User: How does an antibody grip a site made of tyrosine-rich strands, exposed backbone and a charged helix? The target is an acetyltransferase (GNAT) family protein from Bacillales.

Target sequence: MEIYFSPEIINPESQILNVVDQNQKAVGYLAIIFTEKKAYVYGHLEDEGVREDFKDLITPYLQGIAKSKTNLELYSYIATGGKN

Starting antibody Fv: VH: QVQLVQSGAEVKKPGASVKVSCKASGYTSTLALTEWVRQAPRQGLEWMGEISILFGKARLNQKFKDRVTMTRDTSTSTVYMELSSLRSEDTAVYYCARLELMERSIYWGQGTLVTVSS VL: DIVMTQTPLSLSVTPGQPASISCRSSQSLDDDIFPTLFYWYLHKPGQPPQLLIYEVSNRDSGVPDRFSGSGSGTDFTLKISRVEAEDVGVYYCMQRGYYPYTFGGGTKVEIK

Here is the predicted structure of the unmutated complex.
Amino acid sequence: MEIYFSPEIINPESQILNVVDQNQKAVGYLAIIFTEKKAYVYGHLEDEGVREDFKDLITPYLQGIAKSKTNLELYSYIATGGKN
Amino acid sequence: QVQLVQSGAEVKKPGASVKVSCKASGYTSTLALTEWVRQAPRQGLEWMGEISILFGKARLNQKFKDRVTMTRDTSTSTVYMELSSLRSEDTAVYYCARLELMERSIYWGQGTLVTVSS
Amino acid sequence: DIVMTQTPLSLSVTPGQPASISCRSSQSLDDDIFPTLFYWYLHKPGQPPQLLIYEVSNRDSGVPDRFSGSGSGTDFTLKISRVEAEDVGVYYCMQRGYYPYTFGGGTKVEIK
Repeated sequence: MEIYFSPEIINPESQILNVVDQNQKAVGYLAIIFTEKKAYVYGHLEDEGVREDFKDLITPYLQGIAKSKTNLELYSYIATGGKN
Repeated sequence: QVQLVQSGAEVKKPGASVKVSCKASGYTSTLALTEWVRQAPRQGLEWMGEISILFGKARLNQKFKDRVTMTRDTSTSTVYMELSSLRSEDTAVYYCARLELMERSIYWGQGTLVTVSS
Repeated sequence: DIVMTQTPLSLSVTPGQPASISCRSSQSLDDDIFPTLFYWYLHKPGQPPQLLIYEVSNRDSGVPDRFSGSGSGTDFTLKISRVEAEDVGVYYCMQRGYYPYTFGGGTKVEIK
């Protein structure tokens, strides 16, 4: 499965991103909040397959941000599964 | 500090619905989740579902999905859980819990006893 | 659903002695880049559940250092180095990594 970030809000200190598949179907969402030394990542992923692909998506994304910010400590709360 | 105050105890007949409120006060943020957990007499804790305050999106335990609705009102900082088609097995204390994700803190309401009896 | 199996179901402990509670999940809760969303709670009658340990091993604010959590994968442990009278109650493990979130069946701790 190919997945992508679809931004809703991008600010210096906060981002709200949808996670979409190649048909633009929402398969997750996340919020990222930055402080001087920390990044808080909170969100939800539709299922385990999305979770595995998400790791490949989020890791380089956060690494790119870390290059513009010094030594961010990552805190995350990402849940997987369920429907509503 | 965040405080959660739940609505009062309720007595319902089988087949009715109940709507429990959970009002947050203090230093709250929108990067938060409110979960609902219940405990029937002499039973363990059971997670019913949660709602994201930021997104307004609920994720429900499939066991309850046809009978449970979770909503939030950001203007009053209140979350609601409604359980329909009540059965005697739904007699329990219902707790809300709010996870403030930037603080990495969890706050609990005082509990709401719902009794389902004929 | 992820099944969380606690052992023992009950524990009768002499004050001042150690106690150990095990929780086994039906699948791994670990992740390469995300913290393991695994928690320990103490539940006393008439009170809301009290968080003791978050994310496997971190004590919540105000929790005494006689409580410690450890584990990885499917196997997690709560240890109480010296049980005190105030530690009586039912202990629950909980996971928040995969919906539906699930609790263990509970371990009742008593003073003998």

Reply: It has to cover nonpolar surface while giving polar groups partners to replace water. All structures and outcomes here are computed, with effects judged at the modelled interface rather than measured. Numbering runs sequentially along each chain, and each candidate is compared with the template, the best design so far.

User: Is light-chain F34->W a tighter or a looser binder than the start?

Reply: Looser, by prediction. F34 rests against target F54, S76 and I78. With tryptophan the complex cannot be placed reliably, so a poor fit of the larger ring is only a guess.

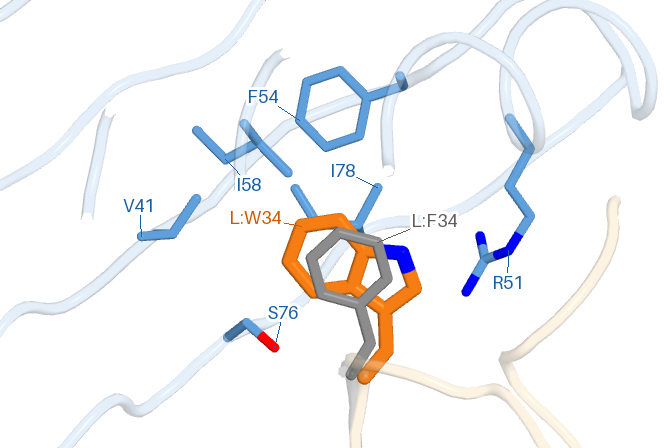
Light-chain F34->W overlaid on the template's pose near target F54, S76 and I78, with the old side chain gray, the new orange and target residues blue. Here and below, any dashes link polar atoms that lie close in one sampled model; the discussion ignores those that don't recur across predictions.

User: Does light-chain P35->I make the association less stable?

Reply: No, it is predicted to become far more stable, and this candidate becomes the template. Proline only grazes target S76, whereas isoleucine lies against Y75, S76 and Y77 and hydrogen-bonds to S76 backbone to backbone. Proline lacks an amide hydrogen and restricts the loop, so replacing it plausibly allows this pairing, outweighing contacts lost elsewhere with target Y77.

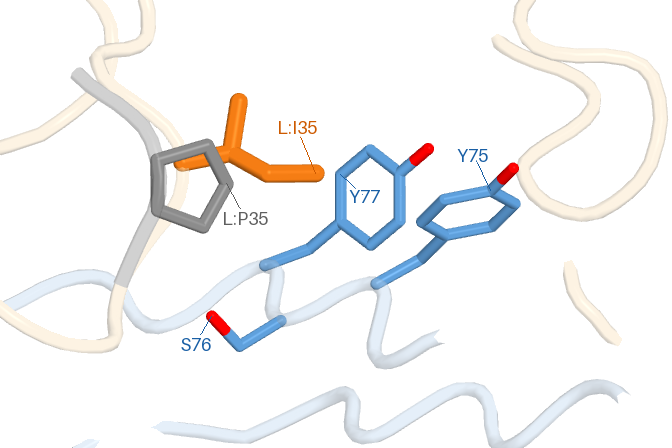
Light-chain P35->I beside target Y75, S76 and Y77.

User: Is heavy-chain A58->Q expected to enhance or reduce affinity?

Reply: It is expected to reduce it greatly. The backbone of A58 hydrogen-bonds to target N84. Glutamine yields no dependable structure, and the contacts do not explain why.

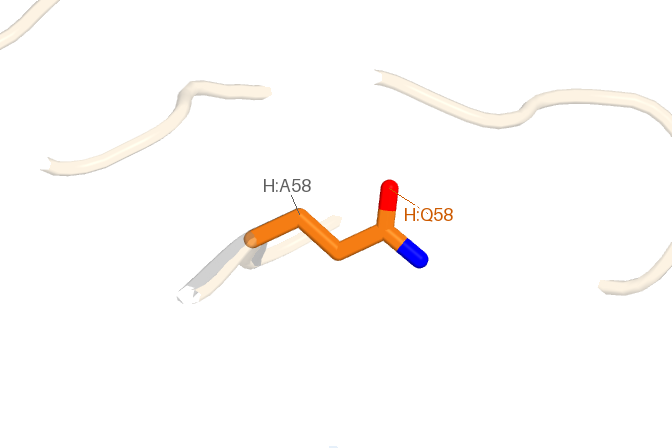
Heavy-chain A58->Q overlaid on the template's pose, with no target residue close enough to draw.

User: So if I introduce light-chain Y99->M, does binding go down?

Reply: Yes, predicted binding drops sharply. Y99 pairs its backbone with target T80 and lies against G81 and G82, where glycines leave room for a flat ring. How the methionine candidate sits is uncertain.

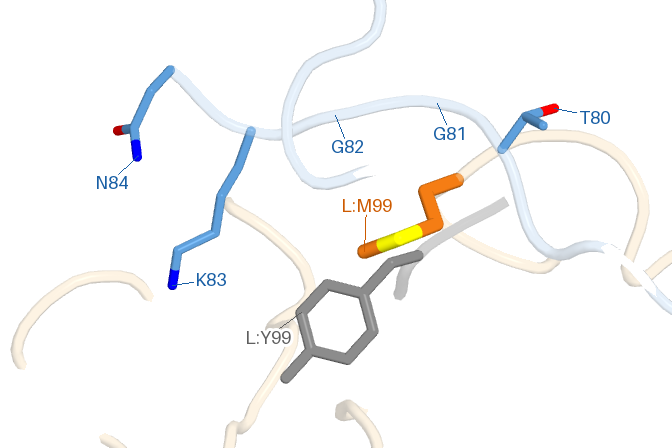
Light-chain Y99->M beside target T80, G81 and G82.

User: Does heavy-chain S52->G give a tighter or a looser binder?

Reply: A far looser one, as modelled, with no trustworthy arrangement. S52 only brushes target Y42 in this template, so the cause may be glycine making the binder's loop too flexible.

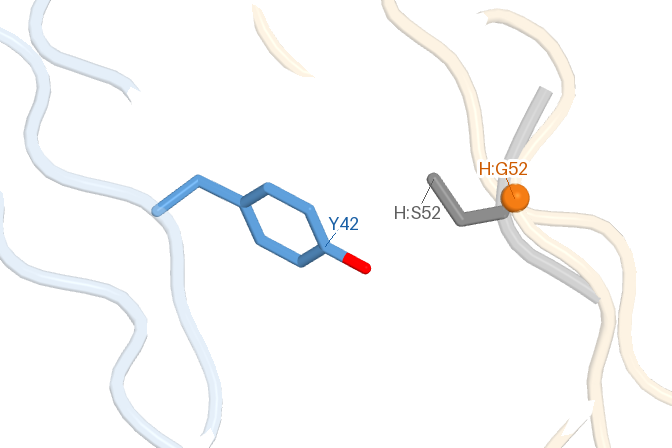
Heavy-chain S52->G overlaid on the template's pose near target Y42.

User: Does light-chain Y99->S destabilize the association?

Reply: Yes, greatly, in the prediction, and the geometry is unresolved. Serine could in principle keep the backbone bond to target T80, but offers little to cover G81 and G82.

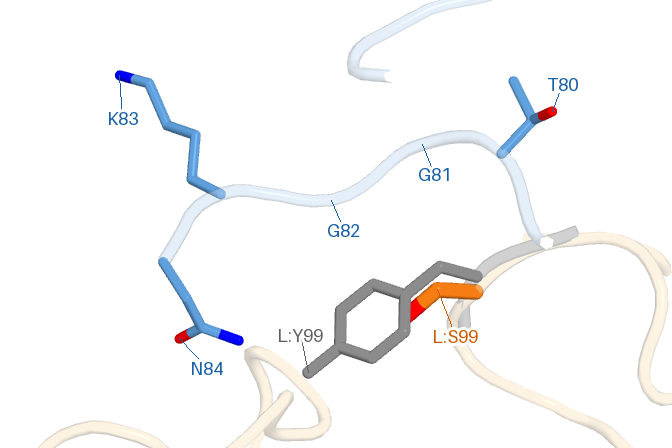
Light-chain Y99->S overlaid on the template's pose near target T80, G81 and G82.

User: Is light-chain Y99->H affinity-enhancing or affinity-reducing?

Reply: It is expected to be strongly reducing, again without a reliable structure. Since histidine, methionine and serine all fall short, the target's T80 to G82 stretch seems to prefer tyrosine's larger ring.

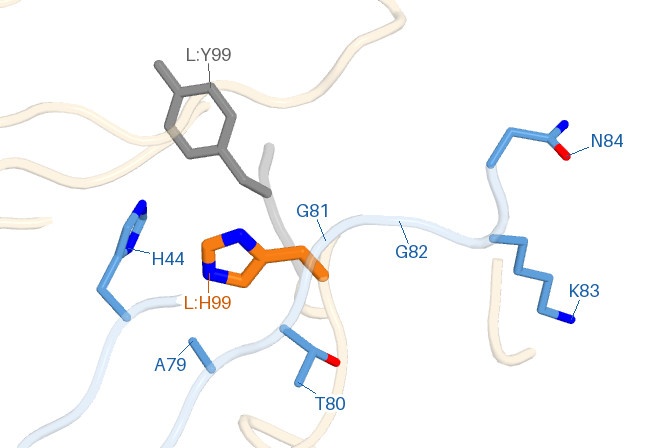
Light-chain Y99->H beside target H44, T80, G81 and G82.

User: If I introduce light-chain Y101->H, does binding go down?

Reply: No, computed binding rises greatly, making this the template. Tyrosine presses on target A79, while histidine only skims A79 and Y77. Heavy-chain L99 and light-chain R96 regain target Y77 as light-chain I35 leaves it, and light-chain Y98 gains a hydrogen bond to target E48. The smaller ring may let its neighbours settle closer.

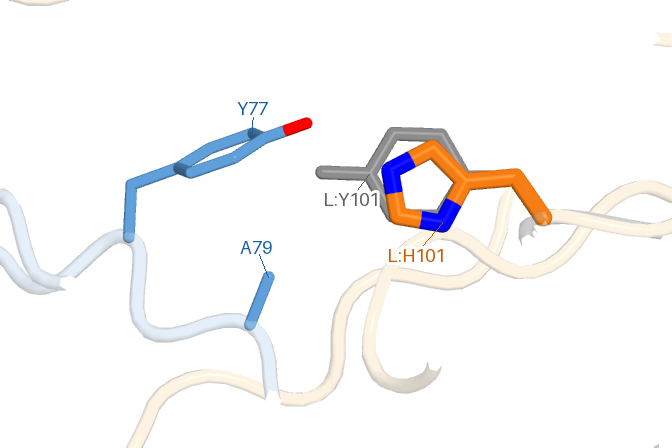
Light-chain Y101->H beside target Y77 and A79.

User: Relative to that template, is light-chain F34->G tighter or looser?

Reply: Far looser, by prediction. The phenyl ring spans target R51, F54, K55 and I78, whereas glycine hardly reaches S76. The salt bridge to target K55 also shifts from light-chain D31 to D32. Losing the nonpolar filling between helix and strand is the likely cost.

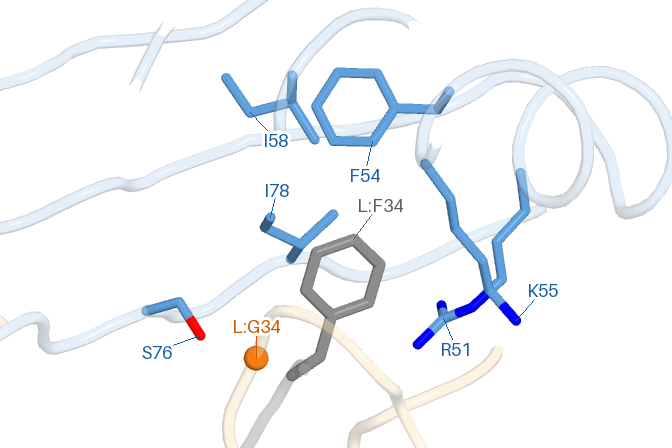
Light-chain F34->G among target R51, F54, K55 and I78.

User: Does heavy-chain R104->W make the complex less stable?

Reply: Yes, modelled stability falls. Arginine touches target Y75 and hydrogen-bonds to it. Tryptophan spreads across Y75, S76 and Y77 without that bond. Broader coverage apparently does not compensate, even with heavy-chain R59 newly bonded to target N84.

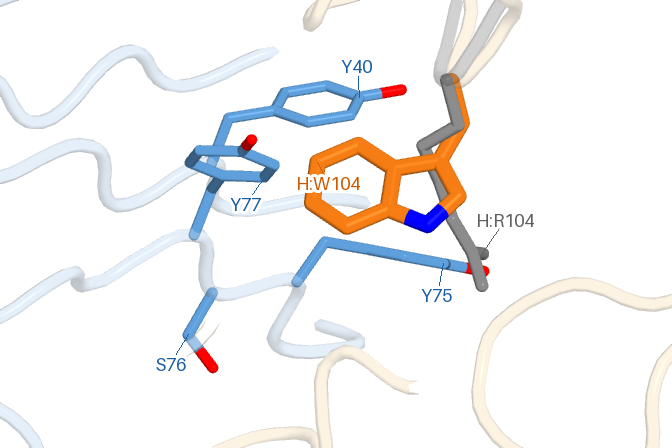
Heavy-chain R104->W beside target Y75, S76 and Y77.

User: Should heavy-chain L99->Y enhance or reduce affinity?

Reply: It is expected to do neither, so the template stays. Both side chains meet target Y77, suggesting leucine already supplies enough surface. Light-chain Y99 loses its packing against target T80 without evident cost.

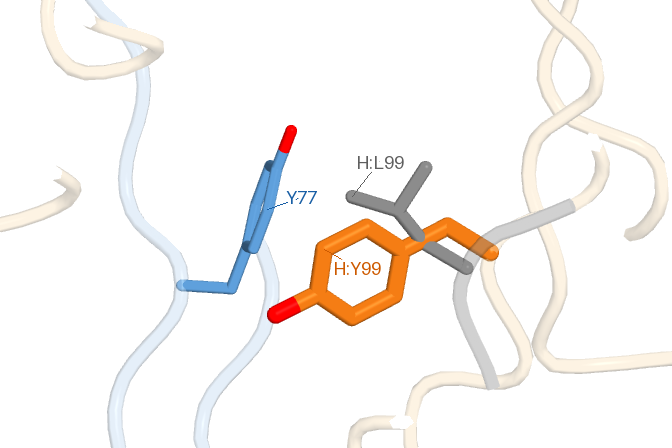
Heavy-chain L99->Y beside target Y77.

User: So with heavy-chain L101->F, does binding drop?

Reply: No, predicted binding holds steady, and the substitution is not kept. Either residue contacts target Y42 and Y77. Heavy-chain F55 gains target L30 while heavy-chain L33 loses target Y42, perhaps an even trade.

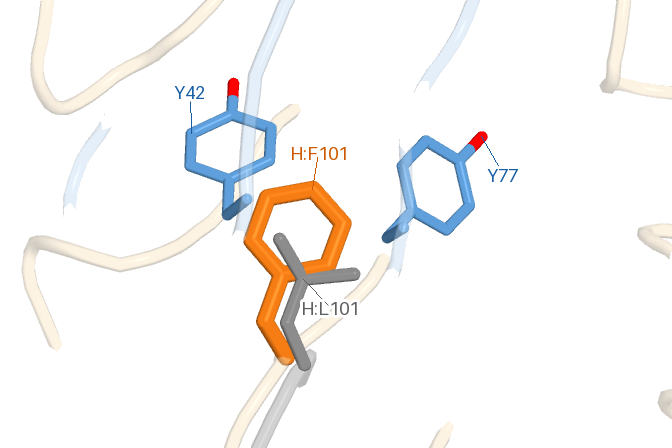
Heavy-chain L101->F beside target Y42 and Y77.

User: Is light-chain I35->P tighter or looser than the template?

Reply: Looser, as computed, so isoleucine stays. Proline gives up the contact with target Y75 and the backbone bond to S76, which supports the idea that this position needs an available backbone. Elsewhere, heavy-chain S52 loses a hydrogen bond to target Y42, and heavy-chain R59 gains one to target Y29.

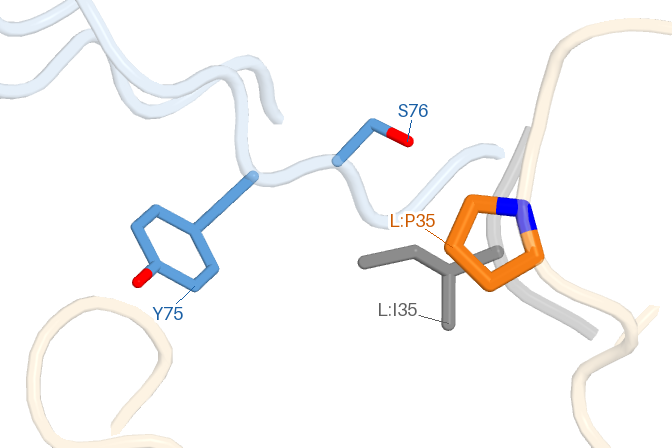
Light-chain I35->P beside target Y75 and S76.

User: Does light-chain G97->L make the association less stable?

Reply: No, predicted stability is about the same, and the template is unchanged. Both residues pair with the backbone of target T80, and leucine's side chain adds no contact.

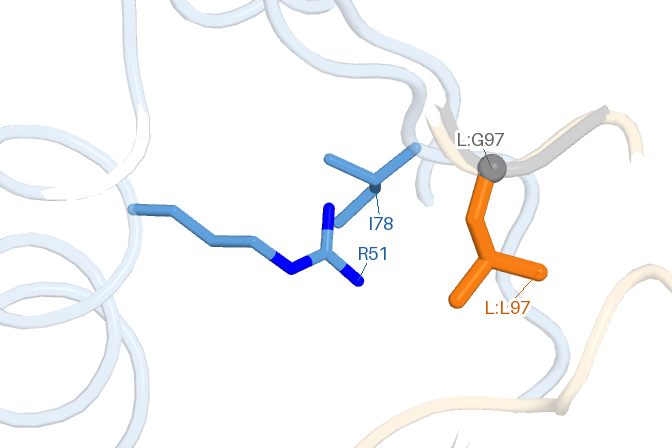
Light-chain G97->L near target R51 and I78.

User: Is heavy-chain L101->I/light-chain G97->T expected to be enhancing or reducing?

Reply: It is expected to enhance affinity, and both substitutions enter the template. Isoleucine still meets target Y42 and Y77, and threonine keeps the backbone bond to T80. Heavy-chain F55 trades target I16 for L30, heavy-chain R59 bonds to target Y29, and light-chain Y98 leaves target R51. Both new residues are beta-branched and might steady their loops, but neither can be credited alone.

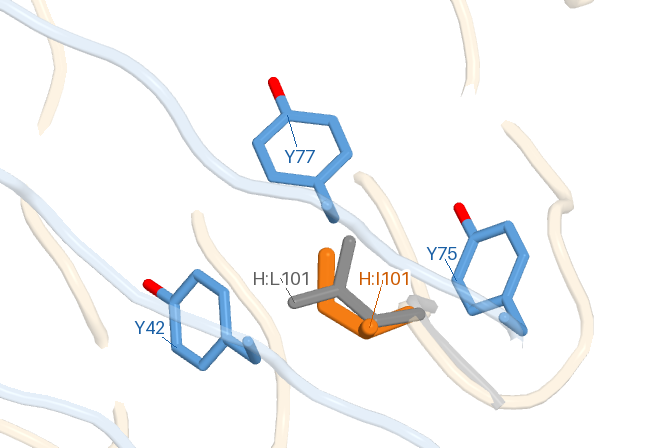
Heavy-chain L101->I beside target Y42, Y75 and Y77.

User: If I introduce heavy-chain R59->Y/light-chain R96->I, does binding go down?

Reply: Yes, it drops in the prediction. Tyrosine keeps the hydrogen bond to target Y29 and adds others to H44 and N84, but isoleucine gives up target Y77 and scarcely reaches A79. Heavy-chain L33 and F55 lose target Y77 and L30 respectively, although light-chain E55 gains a bond to Y77. Lost packing may outweigh the polar gains, but the substitutions' effects cannot be separated.

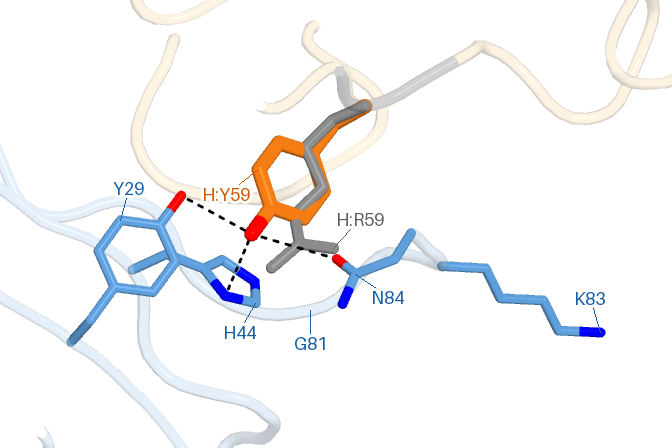
Heavy-chain R59->Y beside target Y29, H44 and N84.

User: Is heavy-chain L54->K a tighter or a looser binder?

Reply: Far looser, by prediction. Leucine leans on target Y42, and the lysine candidate has no credible placement. A charge is probably costly to bury against this largely nonpolar patch.

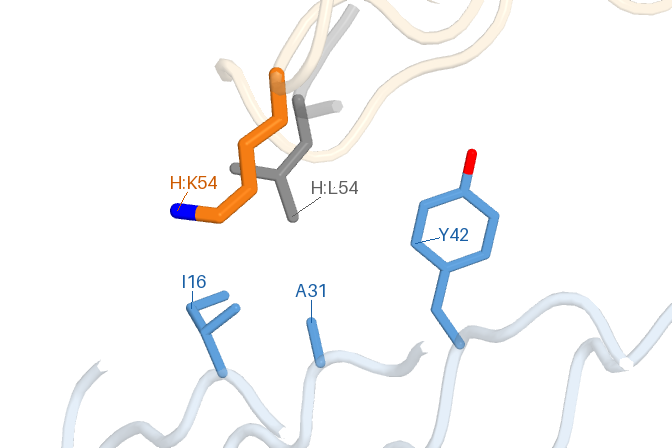
Heavy-chain L54->K overlaid on the template's pose near target I16, A31 and Y42.

User: Does light-chain F34->W destabilize the association on the current template?

Reply: Yes, it is modelled as less stable. Tryptophan retains phenylalanine's contacts with target F54, K55, I58, S76 and I78 and adds L74. Those contacts do not explain the drop, though the bulkier ring may fit with some strain.

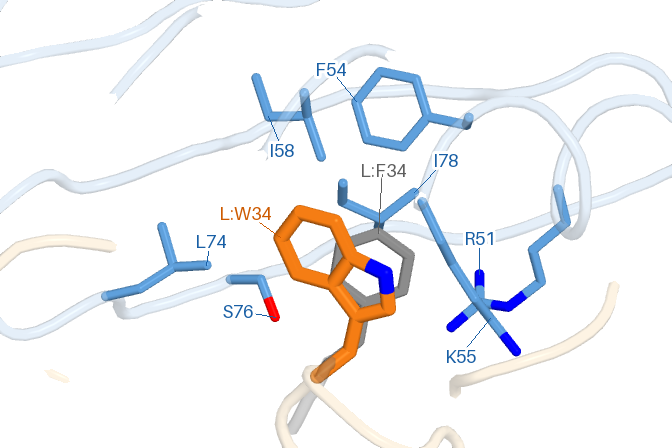
Light-chain F34->W among target F54, K55, I58, L74 and I78.

User: Which design ranks highest overall?

Reply: The one carrying heavy-chain L101->I and light-chain P35->I/G97->T/Y101->H. It is predicted to bind far better than the start, and its interface is modelled with confidence.

Its sequence: VH: QVQLVQSGAEVKKPGASVKVSCKASGYTSTLALTEWVRQAPRQGLEWMGEISILFGKARLNQKFKDRVTMTRDTSTSTVYMELSSLRSEDTAVYYCARLEIMERSIYWGQGTLVTVSS VL: DIVMTQTPLSLSVTPGQPASISCRSSQSLDDDIFITLFYWYLHKPGQPPQLLIYEVSNRDSGVPDRFSGSGSGTDFTLKISRVEAEDVGVYYCMQRTYYPHTFGGGTKVEIK

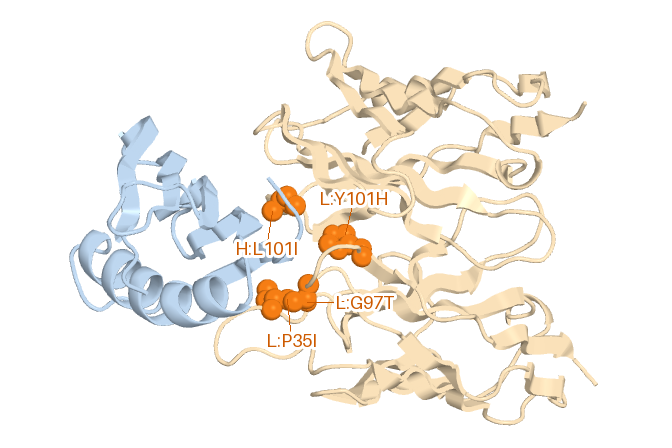
The whole final complex, with the target pale blue, the binder pale orange and side chains that differ from the start as orange spheres.

User: What does this target want from a binder?

Reply: The predictions favor nonpolar cover for its tyrosines, combined with backbone hydrogen bonds along its strand. Heavy-chain L31, L33, L54, F55 and I101 surround target Y42, with S52 as a small polar partner. Heavy-chain L99 and I101 and light-chain L37 and R96 help cover target Y77, and the aromatics tried at those heavy-chain positions bring no gain. Light-chain I35 bonds through its backbone to target S76, as light-chain T97 and Y99 do to target T80.

On the light chain, they also favor phenylalanine at 34, tyrosine at 99 and histidine over tyrosine at 101, with D31 countering target R51 and K55. They disfavor proline at light-chain 35, glycine or tryptophan at 34, and methionine, serine or histidine at 99. On the heavy chain, they weigh against glycine at 52, lysine at 54, glutamine at 58 and tryptophan at 104. A side chain's fit appears to matter more than how much of the target it touches.